The target is a DUF4937 domain-containing protein from Bacillaceae.

Target sequence: MLLKWIRCEVDEEKRATFSAAQEKWRDLKGCSGFLGQIGGWNAAKPQEACILAFWENLDFYQSFMSEKHDEIFERSRQKGTYHSISVDIVKVKQDIEFRHISMTEVLQKSKMMYVVHSNRIKEKQILSNVIKQDKHILATFLSENQFAVLCASMELPPSEWKNTPYTQVKLESAWTVV
Starting binder sequence: MRDADIPAPGWRVSFDPAELRSAAERNGTASLRLKDADGKSDRRLRISFSPFGVRYHLENGDESLIDELREILRPYF

Structure prediction before any mutation:
């Protein structure tokens, strides 16, 4: 599985326009190898829009970018709604857990997303068990070496993994594509 | 001291290849200049290296431009 982690800096006067443009990405639905997309605003940085896209692999992602991305981007009118963009691409092999629900249901039911920056074996062990410790954690995605993603149905309480740097995203349900 | 200057359809990117390679080796950050073909826009591309991945940060850019830059710049690190 390939994760694309996107952060955009959006001036306050452009937030509504950015959000409306982001809603037009529903054309991702049905693209070969597309698994889902969620996004929202950084709880600690109100002008930072955060998007996470899920792809089966790099080949499907690259085919989409070469064949379909620019058409959707133009139709959305997203150009000019943000003034900077950062992109990270990471792989998740086998460290994926769902709370007895499908990935589609996870993405639709999630209200919060936590991106946890960890590269220590001890923290990875804590994160791999976290879904069993809190029923509001709907899924975990652990990359081999860069970050972990926790999808949650509500804001999570203080816990041991929160001692590691993380980004908390308040998800916009209108930005969800499954 | 010579910067590389790579043209592409609609834009060009300029950077110091030694600086870019050094940043990749040290897990640092390199700054590159991105100009539109008409020369009216001058944007900063930042590439941050780590043992775990490569982050592209672009002012006034988009995902498609990031992907083009990733492909063009790959041989230099």
């Amino acid at each position: 599985m390939l994760l694309k982690w996107i952060r955009c800096e959006v001036d306050e006067e452009k937030r509504a326009t950015f959000s409306a443009a982001q809603e037009k990405w529903r054309d991702l639905k049905g693209c070969s190898g597309f698994l889902g997309q969620i996004g929202g605003w950084n709880a600690a940085k109100p002008q930072e829009a955060c998007i996470l896209a899920f792809w089966e692999n790099l080949d499907f992602y690259q085919s989409f970018m070469s064949e379909k991305h620019d058409e959707i981007f133009e139709r959305s009118r997203q150009k000019g709604t943000y003034h900077s963009i950062s992109v990270d691409i990471v792989k998740v092999k086998q460290d994926i857990e769902f709370r007895h629900i499908s990935m589609t249901e996870v993405l639709q039911k999630s209200k919060m997303m936590y991106v946890v920056h960890s590269n220590r074996i001890k923290e990875k062990q804590i994160l791999s068990n976290v879904i069993k410790q809190d029923k509001h954690i709907l899924a975990t995605f652990l990359s081999e070496n860069q970050f972990a993603v926790l999808c949650a149905s509500m804001e999570l309480p203080p816990s041991e993994w929160k001692n590691t740097p993380y980004t908390q995203v308040k998800l916009e349900s209108a930005w969800t594509v499954v | 001291m010579r910067d590389a200057d790579i043209p592409a359809p609609g834009w060009r990117v300029s950077f110091d290849p030694a600086e870019l390679r050094s940043a990749a080796e040290r897990n640092g950050t390199a700054s590159l200049r991105l100009k539109d073909a008409d020369g009216k826009s001058d944007r900063r591309l930042r590439i941050s290296f780590s043992p775990f991945g490569v982050r592209y940060h672009l002012e006034n850019g988009d995902e498609s431009l990031i992907d083009e830059l990733r492909e063009i710049l790959r041989p230099y690190f």

Everything below, structures and outcomes alike, is computed: each change is judged on a predicted model of the complex and how well its interface scores, and nothing is measured in a laboratory.

Problem: The starting design is the first incumbent. One mutation is made in the binder's second helix, glutamate 71 to glutamine, which removes a negative charge. Does it help?

Solution: It scores far above the starting design and becomes the incumbent. The old Glu71 only grazes the target's Gln62, and the new Gln71 has no lasting contact at all. The gains appear elsewhere: the binder's Pro51 packs against the target's Gln146, Val54 pairs through its backbone with Ile89, and Ser64 hydrogen-bonds to His69. The contacts do not show why losing one charge should bring these about.

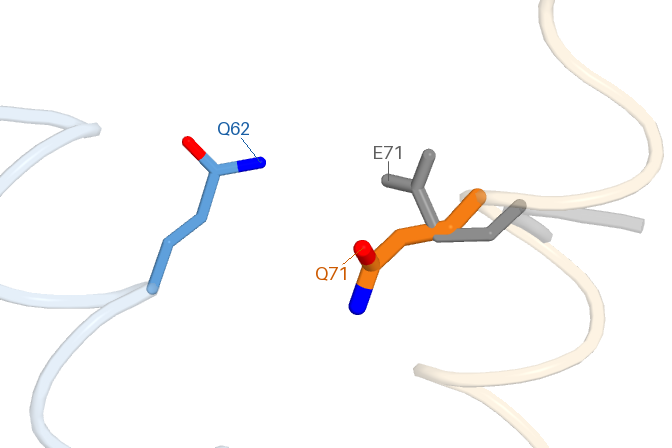
Glutamate 71 to glutamine near the target's Gln62, with the old side chain in gray, the new one in orange and the target in blue. Throughout, dashed lines are the polar contacts of just the one model drawn; a bond that most other predictions lack is treated as absent in the text.

Problem: Three mutations come together: glutamate 59 to threonine at the end of a binder strand, glycine 61 to asparagine in the loop after it, and arginine 70 to lysine in helix 2. What happens to the score?

Solution: The trio scores far below the incumbent, which stays. In the incumbent, Gly61 hydrogen-bonds through its backbone to the target's Tyr82, while Glu59 and Arg70 make only light contacts, Arg70 with Leu58, Gln62 and Ile89. The new complex is not predicted with confidence, so its contacts cannot be read, nor can the blame be divided among the three.

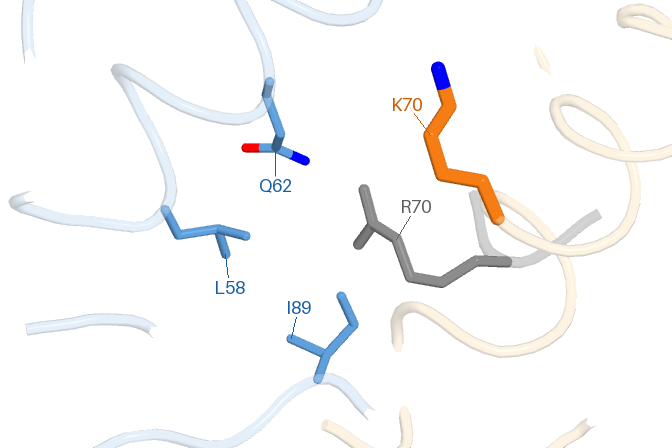
Arginine 70 to lysine, laid onto the earlier design's pose, near the target's Leu58, Gln62 and Ile89.

Problem: In the loop before the pairing strand, phenylalanine 52 becomes asparagine, and glutamate 59 becomes histidine. Can a small polar side chain replace a large aromatic one?

Solution: This pair scores below the incumbent, so neither mutation is kept. Phe52 packs against the target's Val90, Glu144, Gln146 and Phe147; Asn52 keeps only Glu144. His59 grazes His83 and Ser84 just as Glu59 does, and the binder's His57 loses its hydrogen bond to Ser86. The smaller Asn52 probably covers less of the target, though the second mutation leaves that unproven.

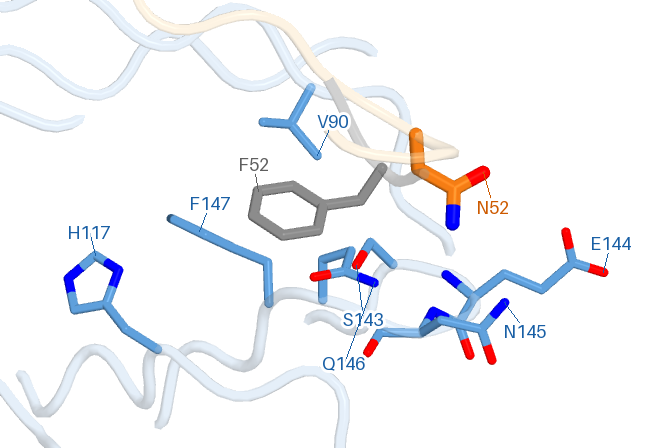
Phenylalanine 52 to asparagine, among the target's Val90, Glu144, Gln146 and Phe147.

Problem: This round alters the pairing strand and the loop beyond it: tyrosine 56 to glycine, histidine 57 to phenylalanine and asparagine 60 to arginine. Does the interface tolerate all three?

Solution: Far below the incumbent is where this design scores, and the incumbent stands. Before the change, Tyr56 and Asn60 pair through their backbones with the target's Val87 and His83, and His57 hydrogen-bonds to Ser86. Afterwards no reliable pose is predicted. Phenylalanine cannot make a side-chain hydrogen bond as histidine can, which may contribute, but the three effects cannot be separated.

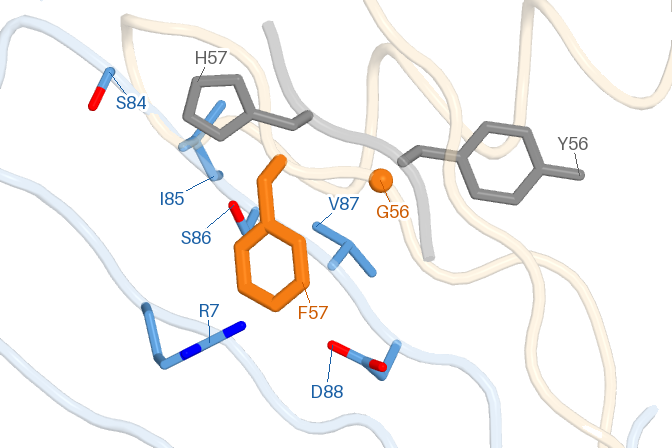
Tyrosine 56 to glycine and histidine 57 to phenylalanine, laid onto the earlier design's pose, near the target's Ile85, Ser86 and Val87.

Problem: Leucine 58 to phenylalanine and glutamate 59 to aspartate fall in the strand, isoleucine 66 to methionine in helix 2. Is one greasy side chain as good as another here?

Solution: The combination scores far below the incumbent and is dropped. Leu58 pairs through its backbone with the target's Ile85, and Ile66 packs on Ile85 and Val87. With the mutations, the model gives no trustworthy placement. Both hydrophobic swaps change side-chain size and shape, a possible reason for the failure, but the round cannot say which matters.

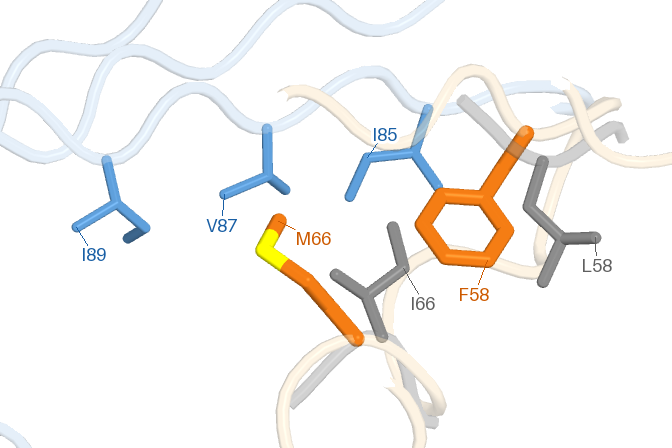
Leucine 58 to phenylalanine and isoleucine 66 to methionine, laid onto the earlier design's pose, near the target's Ile85, Val87 and Ile89.

Problem: Arginine 55, in the pairing strand, becomes glutamate, and glutamate 59 becomes alanine. The target offers both Arg7 and Asp88 nearby. Which charge suits position 55?

Solution: With glutamate there, the design scores far below the incumbent, which remains. Arg55 forms a salt bridge with the target's Asp88 despite lying near the like-charged Arg7. Glu55 instead bridges to Arg7, but now sits against Asp88, whose negative charge it shares; that repulsion is a likely cost. The binder's Phe52 also loses Val90 and Glu144. Ala59 touches the target as lightly as Glu59 did.

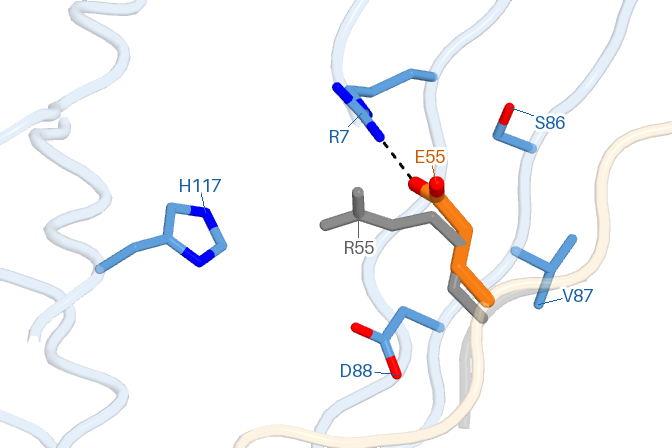
Arginine 55 to glutamate, between the target's Arg7 and Asp88.

Problem: Glycine 53, at the start of the strand, becomes leucine, and aspartate 67 in helix 2 becomes valine. Do two larger hydrophobic side chains add useful contact?

Solution: No: the pair scores far below the incumbent and is not carried forward. Leu53 makes only slight contact with the target's Asp88 and Val90, and Val67 still packs on Met65 as Asp67 does. Nearby, Phe52 gives up Val90 and Glu144 and settles on Asn145. Leucine's bulk may disturb this neighboring loop, but the mutations are not tested apart.

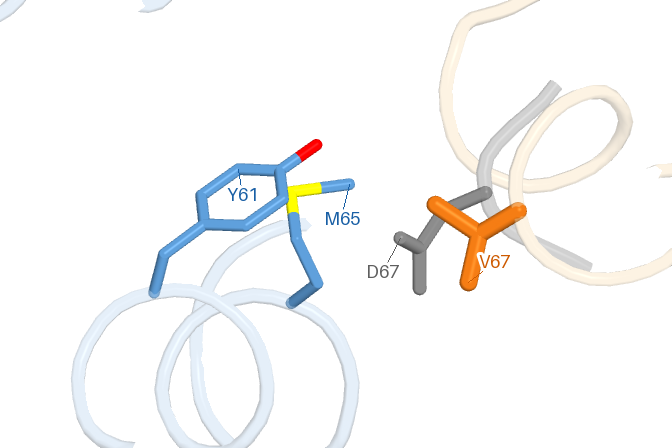
Aspartate 67 to valine, beside the target's Tyr61 and Met65.

Problem: Phenylalanine 52 becomes aspartate in the loop, while helix 2 takes two larger side chains, serine 64 to methionine and arginine 70 to tryptophan. How does this mixture fare?

Solution: It scores above the incumbent and replaces it, so all three mutations carry forward. Phe52's packing gives way to a polar network: Asp52 hydrogen-bonds to the target's Ser143 and Asn145 and to the backbone of Glu144, Asn145 and Gln146, and its own backbone pairs with Lys91. Met64 packs on Asp70 and Phe73, and Trp70 packs on Leu58, Gln62 and Ile89, which Arg70 only grazes. Trp70's larger aromatic surface plausibly helps, but credit belongs to the set.

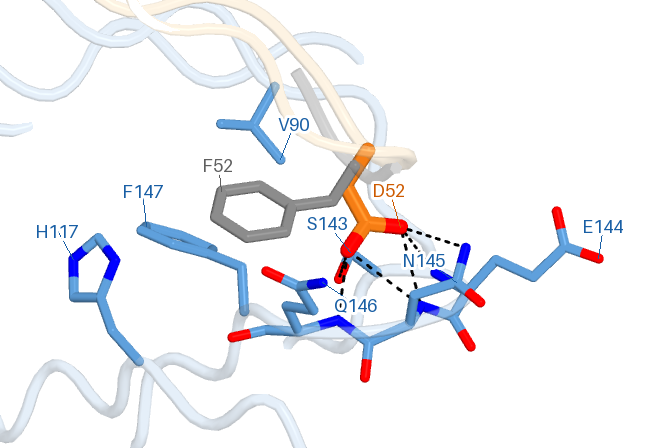
Phenylalanine 52 to aspartate, near the target's Ser143, Glu144, Asn145 and Gln146.

Problem: Position 55 changes again, arginine to tyrosine, together with glutamate 59 to serine. Can an uncharged aromatic residue stand in for arginine?

Solution: The score lands far below the incumbent, which keeps its place. Arg55 has its salt bridge with the target's Asp88; tyrosine, without a positive charge, cannot make one, and that is a probable part of the loss. No confident complex is predicted, so the new contacts are unknown and Ser59's share remains open.

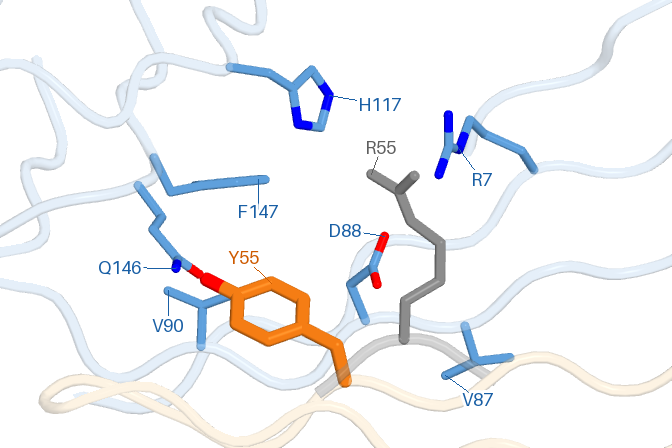
Arginine 55 to tyrosine, laid near the target's Arg7, Asp88 and Phe147.

Problem: The loop's aspartate 52 is lengthened to glutamate, and glycine 53 beside it becomes aspartate. Does more negative charge help at this edge?

Solution: This design scores far below the incumbent, and neither mutation survives. Glu52 keeps most of Asp52's hydrogen bonds, including those to the target's Ser143 and Asn145, but loses the backbone pairing with Lys91 and comes close to Glu144. Asp53 lies against Asp88. Like charges on both sides are a reasonable explanation, shared between the two mutations.

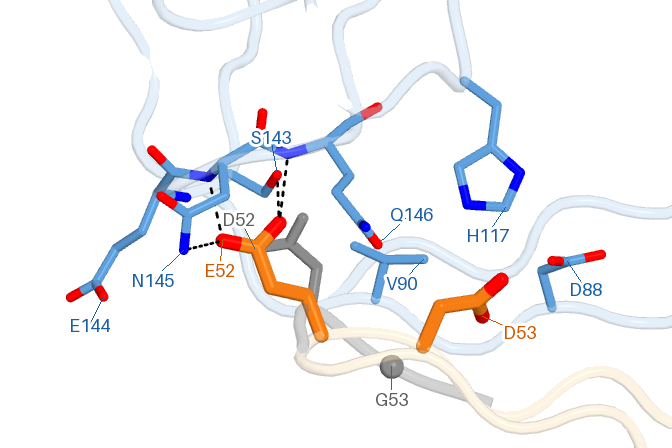
Aspartate 52 to glutamate and glycine 53 to aspartate, near the target's Asp88, Ser143, Glu144 and Asn145.

Problem: Glycine 53 to leucine returns, now with leucine 58 to phenylalanine. Do these side chains fit better in the new incumbent?

Solution: Again the result scores far below the incumbent, which is unchanged. Both newcomers gain packing, Leu53 on the target's Asp88 and Val90 and Phe58 on Ile85, whose backbone pairing persists. Yet Asp52 loses its backbone pairing with Lys91 and its bond to the backbone of Glu144, and His57 loses its bond to the backbone of Ile85. The added bulk perhaps costs more in polar contacts than it earns.

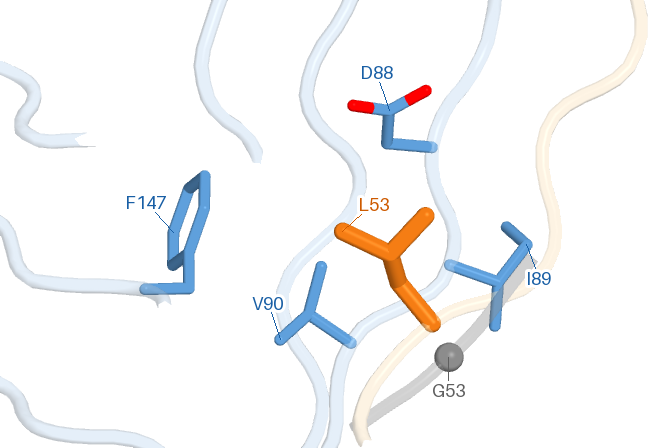
Glycine 53 to leucine, near the target's Asp88, Ile89 and Val90.

Problem: A single mutation, asparagine 60 to serine, tests the loop after the strand. Does this small polar swap matter?

Solution: On its own it scores far below the incumbent, so asparagine stays. Asn60 pairs through its backbone with the target's His83, whereas Ser60 merely grazes it. His57 also loses its bond to the backbone of Ile85, and Trp70 its packing on Gln62. Why serine upsets the backbone here is not evident from the contacts.

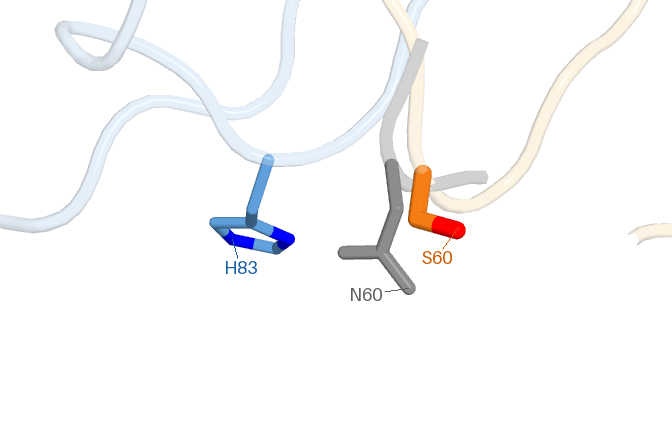
Asparagine 60 to serine, beside the target's His83.

Problem: Tyrosine 56 in the strand becomes phenylalanine, losing a hydroxyl, and aspartate 67 in helix 2 becomes asparagine, losing a charge. Are those groups needed?

Solution: The pair scores above the incumbent and takes over, both mutations included. Phe56 keeps the backbone pairing with the target's Val87. Asn67 gives up Asp67's salt bridge with Lys4 and hydrogen bond to Tyr61, but bonds to Asp70 and the backbone of Met65. A neutral side chain probably sits more easily beside Asp70. Arg55 also gains a hydrogen bond to His117, though the two mutations are never separated.

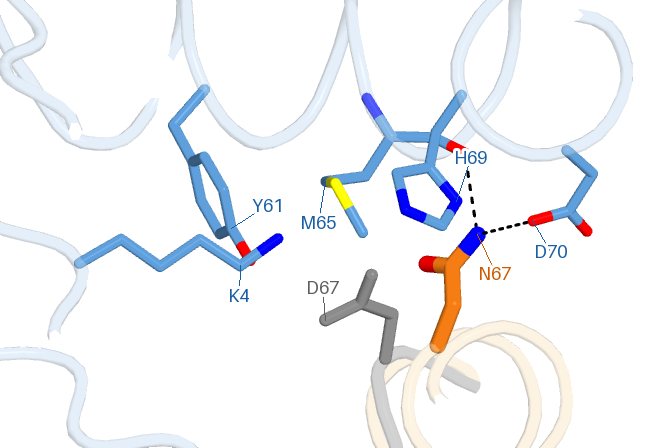
Aspartate 67 to asparagine, among the target's Lys4, Met65 and Asp70.

Problem: Three scattered positions change: proline 7 to tyrosine in the first strand, glutamate 59 to arginine, and arginine 74 to tyrosine near the end of helix 2. What do they do together?

Solution: They score below the incumbent and are set aside. Arg74 hydrogen-bonds to the target's Gln62; Tyr74 packs on Leu58 instead. Position 7 has no steady contact before or after, and Arg59 grazes His83 and Ser84 as Glu59 does. His57 loses its bond to Ser86. The lost polar contacts may explain the drop, but no single mutation can be blamed.

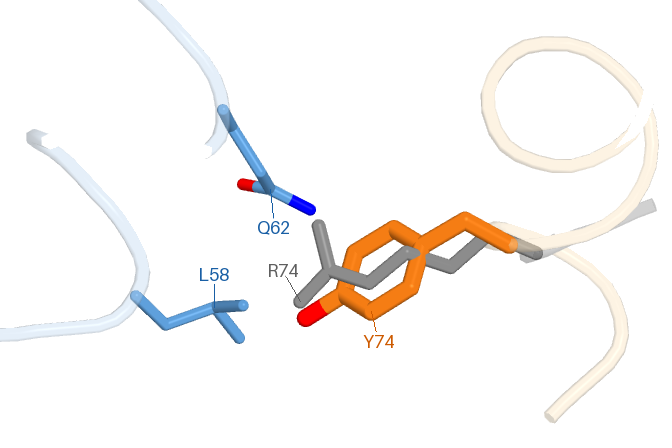
Arginine 74 to tyrosine, near the target's Leu58 and Gln62.

Problem: Aspartate 52 alone becomes tyrosine, returning an aromatic ring to the loop. Is the polar network better than a packed surface?

Solution: The two score about level, so the incumbent keeps aspartate. Asp52's side-chain hydrogen bonds disappear, while Tyr52 packs on the target's Val90, Ser143, Glu144, Gln146 and Phe147. The backbone pairing with Lys91 holds. Broad aromatic packing apparently offsets the lost hydrogen bonds.

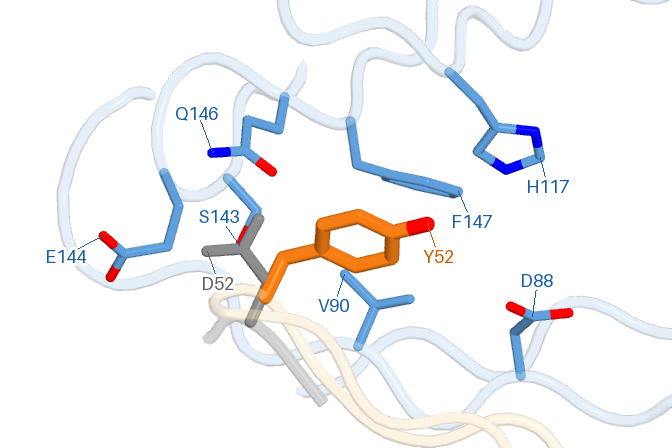
Aspartate 52 to tyrosine, near the target's Val90, Ser143, Glu144 and Phe147.

Problem: Histidine 57 becomes glutamine in the strand, and glutamine 71 becomes serine in the helix. Can either position vary?

Solution: Together they score about level with the incumbent, which is retained. His57 bonds to the target's Ser86 and the backbone of Ile85; Gln57 only packs on Ser86. Gln71 barely meets Ser66, and Ser71 has no steady contact. Those lost hydrogen bonds seem to carry little weight here, unless one mutation hides the other's effect.

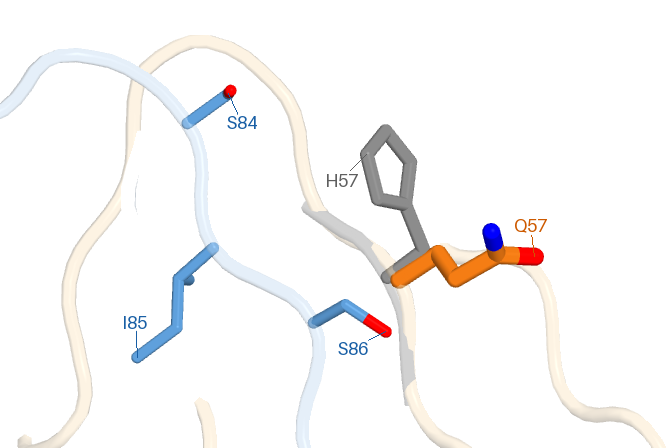
Histidine 57 to glutamine, near the target's Ile85 and Ser86.

Problem: Arginine 55 to glutamate reappears with histidine 57 to tryptophan and isoleucine 66 to lysine. Does the strand accept this set?

Solution: It scores far below the incumbent, and no dependable pose is predicted. At stake are Arg55's salt bridge with the target's Asp88, His57's hydrogen bonds to Ser86 and the backbone of Ile85, and Ile66's packing on Ile85 and Val87. Putting a charged lysine against those two hydrophobic residues is one plausible fault among three changes.

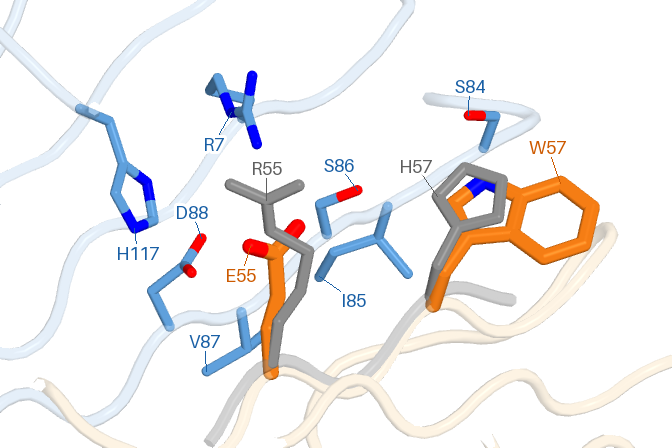
Arginine 55 to glutamate and histidine 57 to tryptophan, laid onto the earlier design's pose, near the target's Asp88, Ile85 and Ser86.

The overall best is therefore the incumbent from the round that brings in Phe56 and Asn67. It also carries Asp52, Met64, Trp70 and Gln71, and it scores far above the starting design.

Best binder sequence: MRDADIPAPGWRVSFDPAELRSAAERNGTASLRLKDADGKSDRRLRISFSPDGVRFHLENGDEMLINELWQILRPYF

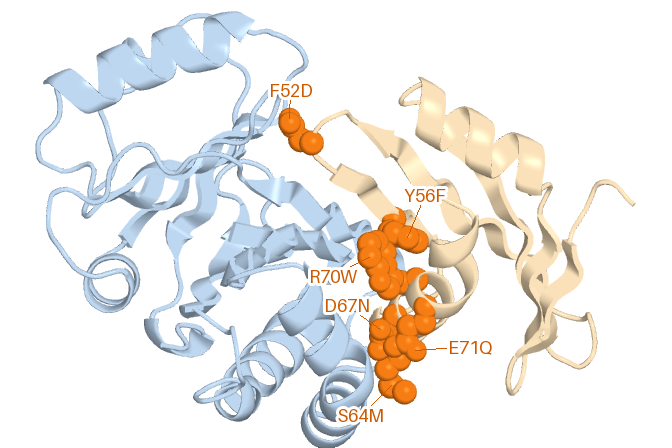
The whole complex, target in pale blue and binder in pale orange, with the side chains that differ from the start as orange spheres.

What the predictions favor for this target is a binder strand, residues 54 to 58, paired by backbone with the target's strand from Ile85 to Ile89. Position 55 wants a positive charge facing Asp88: glutamate and tyrosine both score far below, though always in company. Asparagine 60 is the clearest requirement, since serine alone fails. Glycine 53 looks best left small, and Leu58 and Ile66 best left as they are, again judged only from combined mutations. Position 52 is more flexible, accepting aspartate's hydrogen bonds or tyrosine's packing. Position 57 tolerates glutamine, while its aromatic replacements appear only in failing sets. On the helix, Met64 and Trp70 supply packing in a set that gains, and a neutral, polar Asn67 suits the ground near Asp70. Gln71 gives a large gain by itself, for reasons the contacts leave open. Best avoided are extra negative charge near Asp88 and Glu144, and bulk at position 53. Changes at position 59 never accompany a gain, but none is tested alone.